# Side-chain recognition between a minibinder and Brachyspira NADH:ubiquinone oxidoreductase

The binder covers a largely helical surface of NADH:ubiquinone oxidoreductase from Brachyspira. At one end, leucine, cysteine and methionine side chains form a nonpolar patch. From there the surface runs past a tyrosine to a more polar stretch, bordered by a phenylalanine from a loop.

The target sequence, which may be one domain of the protein: METNNMQTVIEVCVGLHCCMRGSYAILESIRKHYNLKIGIPSFDGMLLKEVECMHNCKNAVSVIINGMEFNNCSFDNIVKYIEAIHIRKR

The starting design, a helical minibinder of 84 residues: GPEEDEGLSPPAALASRRKRILRRAREIYQMLIDELAAKGLSDFTILRKIYRLFMKHAPLIDKKDPDEIAREMERDAREIIAAA

Modelled complex:
Amino acid sequence: METNNMQTVIEVCVGLHCCMRGSYAILESIRKHYNLKIGIPSFDGMLLKEVECMHNCKNAVSVIINGMEFNNCSFDNIVKYIEAIHIRKR
Amino acid sequence: GPEEDEGLSPPAALASRRKRILRRAREIYQMLIDELAAKGLSDFTILRKIYRLFMKHAPLIDKKDPDEIAREMERDAREIIAAA
Repeated sequence: METNNMQTVIEVCVGLHCCMRGSYAILESIRKHYNLKIGIPSFDGMLLKEVECMHNCKNAVSVIINGMEFNNCSFDNIVKYIEAIHIRKR
Repeated sequence: GPEEDEGLSPPAALASRRKRILRRAREIYQMLIDELAAKGLSDFTILRKIYRLFMKHAPLIDKKDPDEIAREMERDAREIIAAA
């Protein structure tokens, strides 16, 4: 039996093109804002993960939040996208 | 460097080059975080400088020798640190 407290799973692509377009800055922005450790669920149900490979996307960093893909993510807009999905915060 | 590609088939040499620049990009990112934080810059300022550096080179990743891109990125990173 599993009590599902996971509300928001955030997956950030760190493939080569996404890396060059700012995926590490996105990861750091999320980490600092929500006080998260990559790969470790928080007590309020957030999980931040790196995903490797998949995309040689030409224009954008891909971030997947609860299975929905968001394009054009950057360190300065990512929290806004997460806030639209992650309703409960402390 | 290019010597790591010697003796490899063309597809294997391409894969080696992609791994090499990805490793170098991670190293440059970490160096900037560490060095700029040590100089007292705010998290947001640091992230903006890292973002702008990487975006300058991103369009070239499929067009230029990855080793040349890595050298240019490292040079730019050191200038950012020196100017901070």

The binder's first helix lies against target L16, C19 and Y24. Its second helix spans the site from target K32 and F75 to M20 and L16, and its third also reaches M20. Every structure and outcome here is computed, and none rests on a binding measurement. Each variant is made from the best design so far and compared with it.

## I21W and I61L

With I21W and I61L applied together, binding is predicted to weaken greatly. Binder I21, in the first helix, and I61, in the second, both rest on target L16, and I61 also meets M20. The variant cannot be placed reliably on the target. Tryptophan may crowd L16, or leucine's different branching may fit poorly, but the pair does not separate these possibilities. Both isoleucines stay.

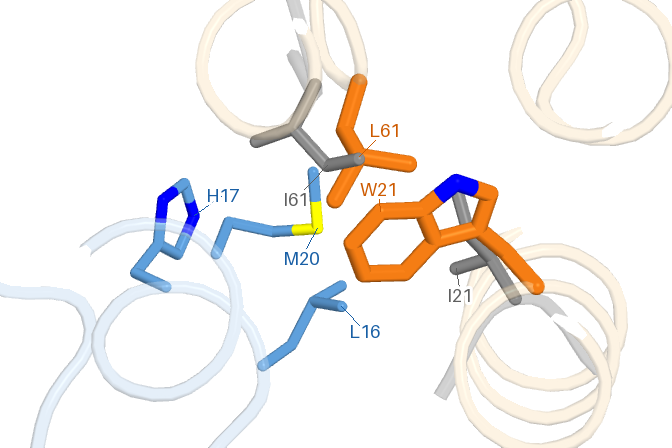
I61L and I21W laid onto the earlier design's pose, with old side chains in gray, new ones in orange and target L16, H17 and M20 in blue. These views use one predicted model apiece and draw its polar contacts as dashes; some don't hold up in repeat predictions, and the text doesn't count them.

## I61H

Relative to the starting design, I61H weakens the predicted association. Isoleucine offers a hydrocarbon surface to target L16 and M20, whereas histidine leaves the binding arrangement uncertain. A flat, polar ring is probably a poor partner for these nonpolar side chains, and I61 is retained.

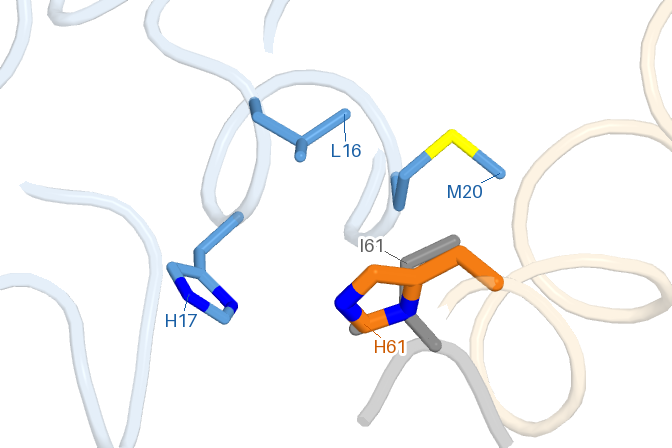
I61H beside target L16, H17 and M20.

## L47K

With L47K present, the binder's hold is expected to loosen. L47, in the second helix, sits among target A25, E28, S29 and F75, and no dependable complex emerges with lysine. Although lysine could in principle pair with E28, the cost of burying its charge beside A25 and F75 plausibly outweighs that attraction. Leucine remains.

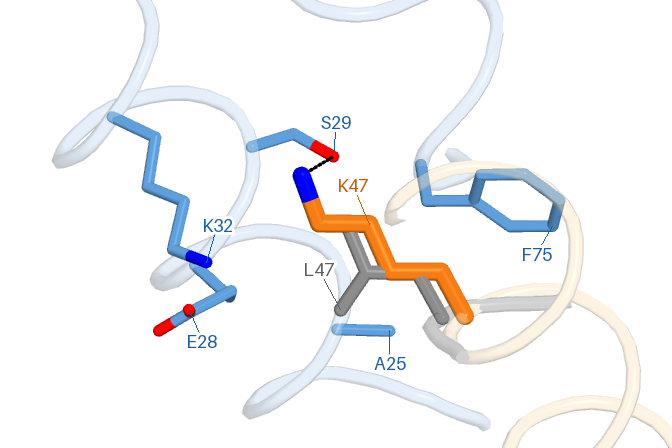
L47K among target A25, E28, S29, K32 and F75.

## M55Q and D62P

M55Q with D62P leaves a weaker predicted binder. M55, in the second helix, lies against target R21, while binder D62, in the following loop, hydrogen-bonds to target H17. The variant's position is too uncertain to assign new contacts. Glutamine is more polar than methionine, and proline removes the carboxylate while restricting the backbone, so either could be responsible. Neither is kept.

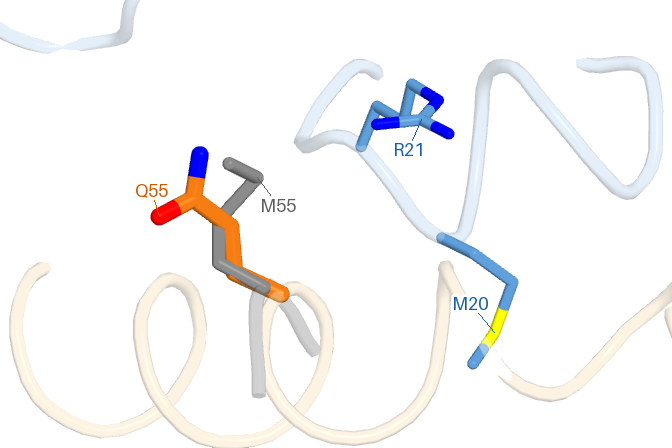
M55Q beside target M20 and R21.

## A58Y and M73K

Together, A58Y and M73K yield a far looser binder in the prediction. A58 in the second helix and M73 in the third converge on target M20, and their replacements give no trustworthy bound structure. Added bulk, added charge or both may disturb the nonpolar surroundings of M20. The starting design remains the best so far.

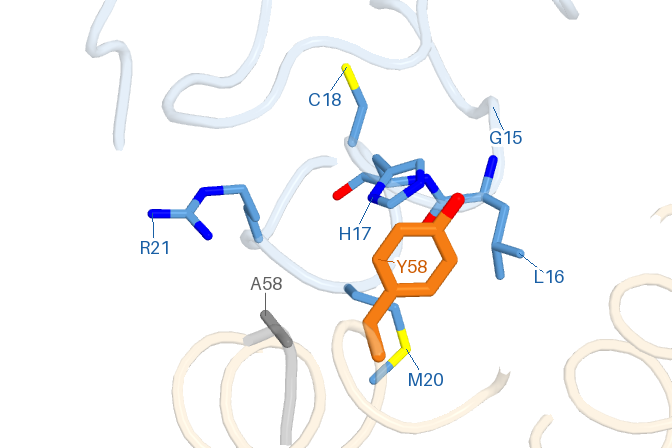
A58Y laid onto the earlier design's pose, with target G15, L16, H17, C18, M20 and R21.

## D43F

When D43F is applied, binding is predicted to strengthen. D43, early in the second helix, forms a salt bridge with target K32. Phenylalanine gives up that pairing and lies across target E28, S29 and K32.

Charged residues have hydrocarbon stems on which a nonpolar group can rest, and an exposed salt bridge often contributes little because water competes for both partners. Removing a negative charge near E28 may also help. D43F is carried forward.

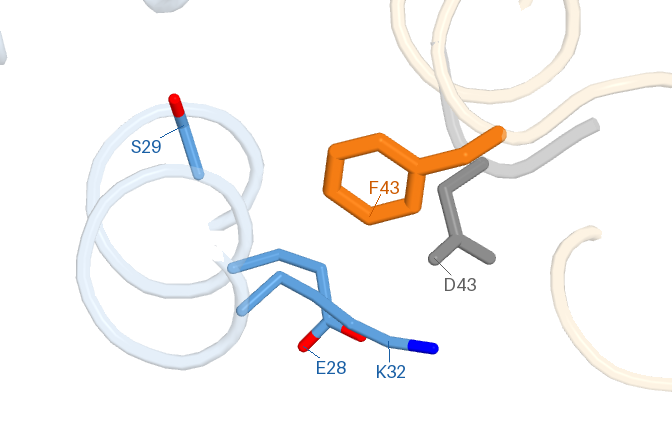
D43F against target E28, S29 and K32.

## F43V

Compared with the best design so far, F43V leaves the predicted association about the same. The ring reaches target E28, S29 and K32, whereas valine only grazes K32. That so little contact serves equally well suggests that the earlier gain owes more to removing aspartate than to adding a ring. Valine offers no clear advantage, so F43 stays.

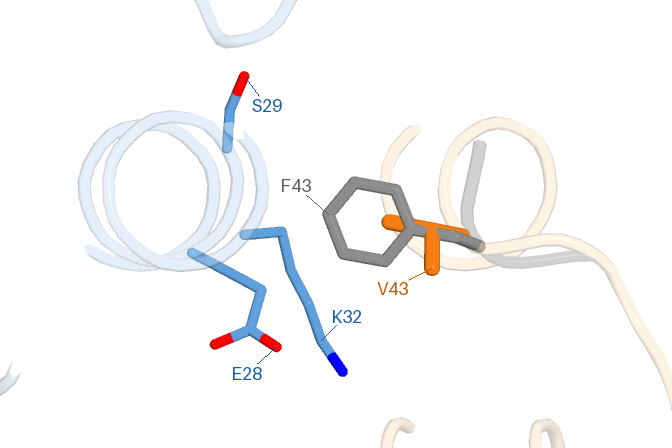
F43V beside target E28, S29 and K32.

## Y29F

With Y29F present, the binder's hold is expected to tighten greatly. Y29, in the first helix, leans on target Y24 and hydrogen-bonds to its backbone. Phenylalanine loses that bond but keeps the Y24 contact and extends to target A25 and E28. Binder I33 also comes against E28.

A hydroxyl must shed water to enter an interface, and its hydrogen bond demands a particular geometry. Removing it may let the ring settle more comfortably on the target helix. F29 joins F43 in the best design so far.

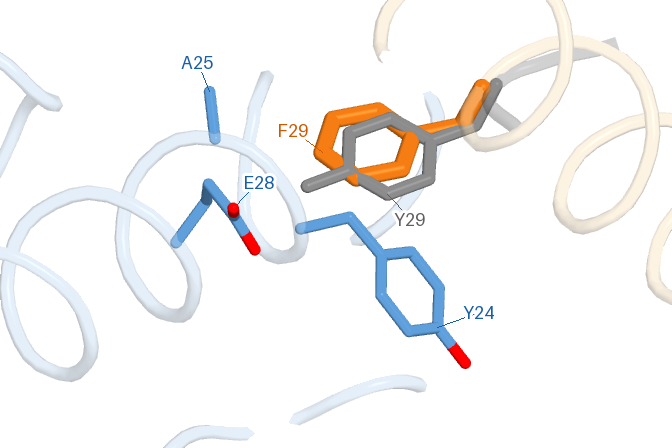
Y29F against target Y24, A25 and E28.

## F43D

F43D leaves a much weaker predicted binder. Aspartate recovers the salt bridge to target K32 but loses the ring's broader contact with E28, S29 and K32. The reversal agrees with the earlier variants at this position: an uncharged, nonpolar side chain appears preferable even when an ion pair is available. F43 is retained.

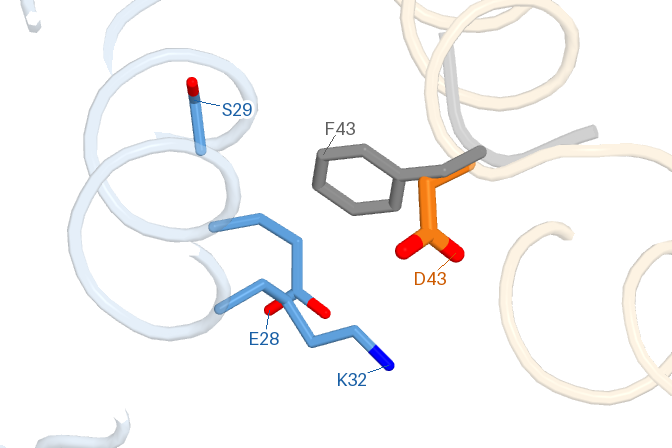
F43D beside target E28, S29 and K32.

## R18K

R18K yields a binder predicted to be roughly equivalent to the best design so far. In that design, R18 of the first helix touches target L16 and hydrogen-bonds to H17. Lysine keeps only the L16 contact, and binder I33 parts from target E28. The bond to H17 therefore seems dispensable, at least while a long, positive side chain remains. The design keeps R18.

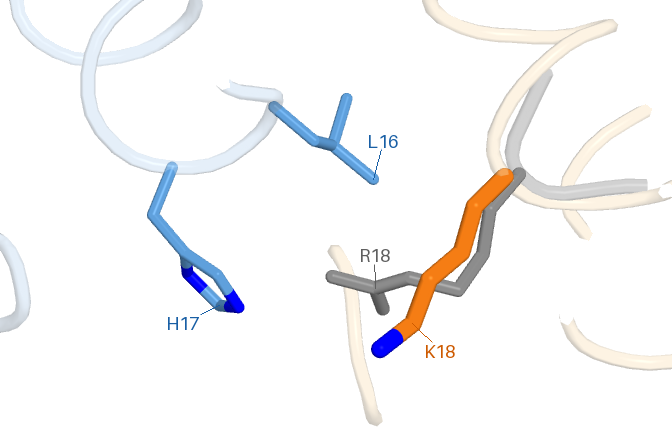
R18K beside target L16 and H17.

## F29L

When F29L is applied, binding is predicted to weaken. Leucine still meets target Y24 but falls short of A25 and E28. Elsewhere, binder Y51 gains contact with target G22, and binder F54 with target Y24, without making up the difference. Position 29 appears to benefit from a broad, flat ring as well as from being nonpolar, and F29 stays.

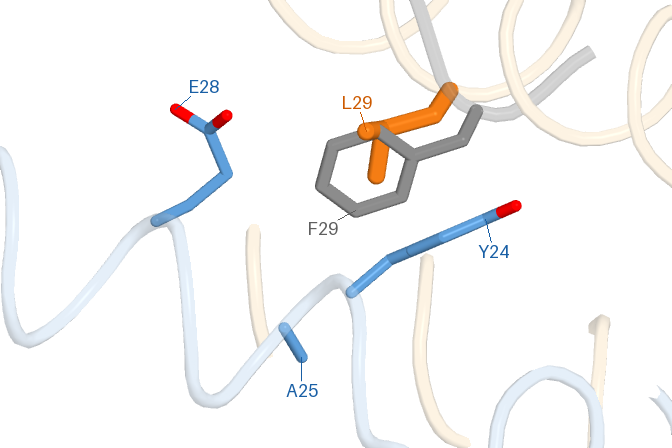
F29L beside target Y24, A25 and E28.

## A58L

Relative to the best design so far, A58L hardly alters the computed association. Alanine touches target M20, and leucine reaches both M20 and R21. There is evidently room for a larger aliphatic group, though filling it brings no clear benefit. This does not establish whether the bulkier tyrosine tried earlier would be tolerated alone. A58 remains.

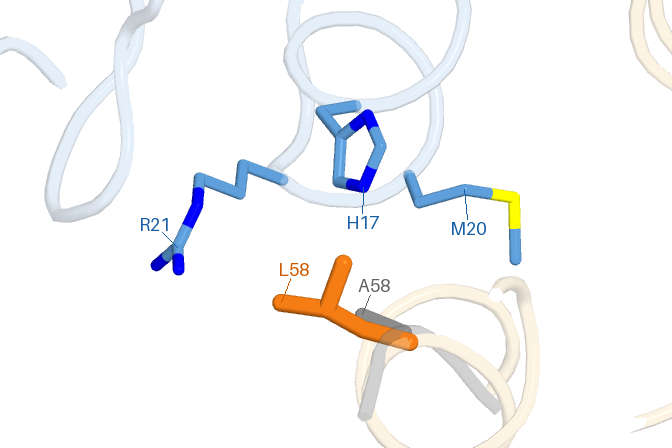
A58L near target H17, M20 and R21.

## R48M

With R48M present, the binder's hold is expected to loosen sharply. In the best design so far, R48 of the second helix lies against target F75, but the methionine variant has no well-defined placement. Arginine's flat, charged end can interact favorably with aromatic rings, and may also support the binder's own helix. The F75 contact alone does not explain so large a loss. R48 is kept.

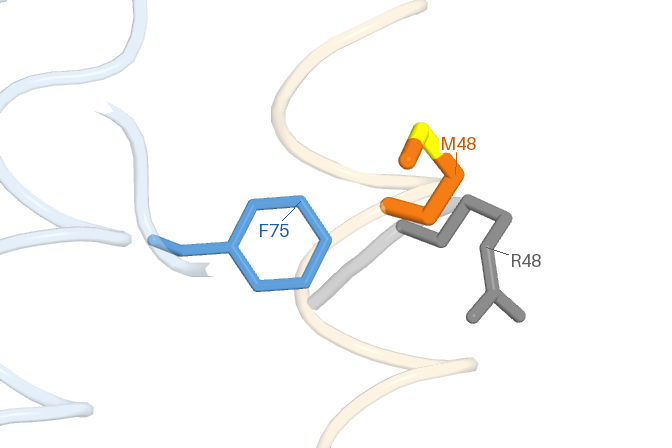
R48M beside target F75.

## A25Y and F54I

A25Y with F54I leaves a far weaker predicted binder. The binder's A25, in the first helix, only brushes target C19, while tyrosine there reaches L16 and M20. In the second helix, F54 meets target C19 and M20, and isoleucine shifts to M20 and G22.

The changes spread along the first helix. Binder R26 gains contact with target V14, and target Y24 gains a hydrogen bond from binder Q30 and contact with I33. Meanwhile, binder F29 loses target A25 and E28, and I33 also leaves E28. The helix may be displaced into a poorer fit, though neither mutation can be blamed alone. Both are dropped.

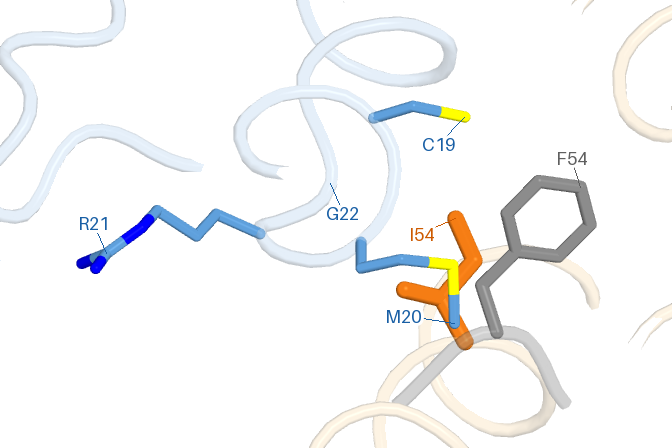
F54I beside target C19, M20, R21 and G22.

## I21Y

I21Y yields a much looser binder in the prediction. Isoleucine meets target L16, and tyrosine extends to M20 as well. Binder F54 gains target Y24, while binder F29 loses target A25. A large ring at position 21 may disturb the seating of the first helix, a reading consistent with the earlier variant containing tryptophan. I21 stays.

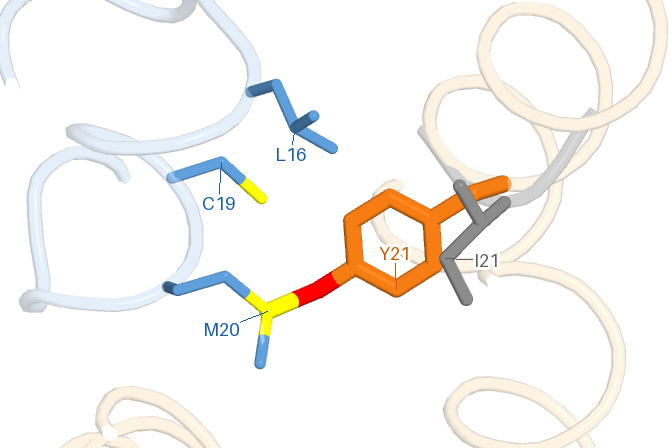
I21Y near target L16, C19 and M20.

## Y51N and F54G

When Y51N and F54G are applied together, binding is predicted to strengthen. Both shrink side chains of the second helix. N51 preserves the contact that tyrosine makes with target F75, whereas G54 scarcely reaches M20 and gives up phenylalanine's contact with C19.

The backbone of binder M55 now hydrogen-bonds to the backbone of target M20, and binder Q30 bonds to target Y24. Binder F29 exchanges target A25 and E28 for C19, and binder A58 loses M20. Less bulk may allow the backbones to approach more closely, although the gain belongs to the pair and cannot be divided between them. Both mutations are carried forward.

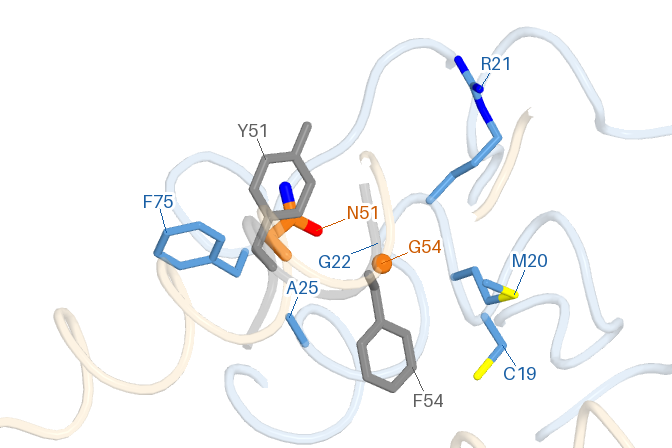
Y51N and F54G with target C19, M20, R21, G22, A25 and F75.

## L22F

Compared with the best design so far, L22F weakens the predicted association. L22, in the first helix, rests on target L16 and C19. Phenylalanine keeps both and adds G15, but binder R18 loses its contact with L16. The ring may win its extra surface at the expense of its neighbors' fit, and leucine is retained.

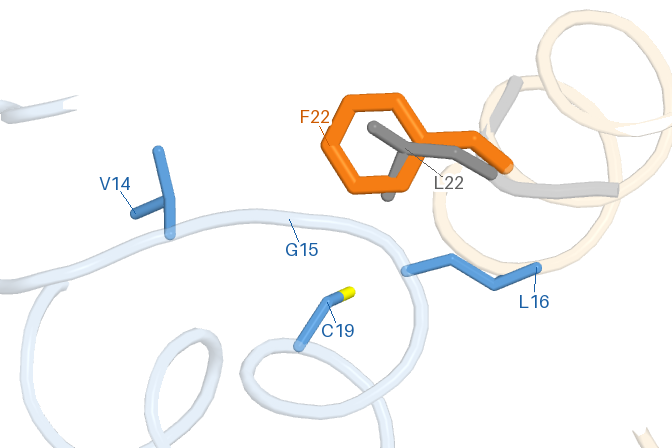
L22F beside target V14, G15, L16 and C19.

## The design with Y29F, D43F, Y51N and F54G

The best design overall combines Y29F, D43F, Y51N and F54G. It is predicted to bind far better than the starting design, and its interface is modelled with confidence.

Its sequence: GPEEDEGLSPPAALASRRKRILRRAREIFQMLIDELAAKGLSFFTILRKINRLGMKHAPLIDKKDPDEIAREMERDAREIIAAA

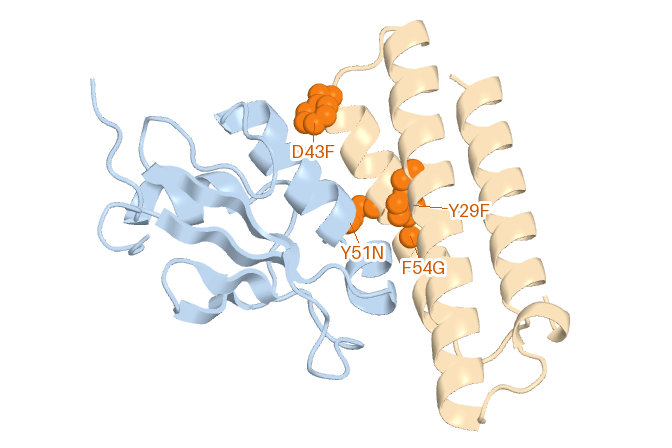
The whole final complex, with the target in pale blue, the binder in pale orange and the side chains that differ from the start as orange spheres.

## What this target wants from a binder

Around target L16, C19 and M20, the predictions favor nonpolar side chains of moderate size, supplied by binder I21, L22, I61 and M73. Aromatic replacements at 21 and 22 fare worse even when they touch more of the target, and histidine at 61 is also disfavored. Beside target Y24, however, a ring is preferred: phenylalanine at binder position 29 outperforms both tyrosine and leucine.

Near target E28 and K32, the predictions favor phenylalanine or valine at binder position 43 over aspartate, despite its salt bridge. Around target F75, where binder F44 also sits, they favor leucine over lysine at 47 and arginine over methionine at 48, so the value of a positive charge depends on where it lies.

In the middle of the second helix, the smaller N51 and G54 are favored as a pair, accompanied by a backbone hydrogen bond from binder M55 to target M20. The combinations M55Q with D62P, A58Y with M73K, and A25Y with F54I are predicted liabilities, with the share of each mutation unresolved.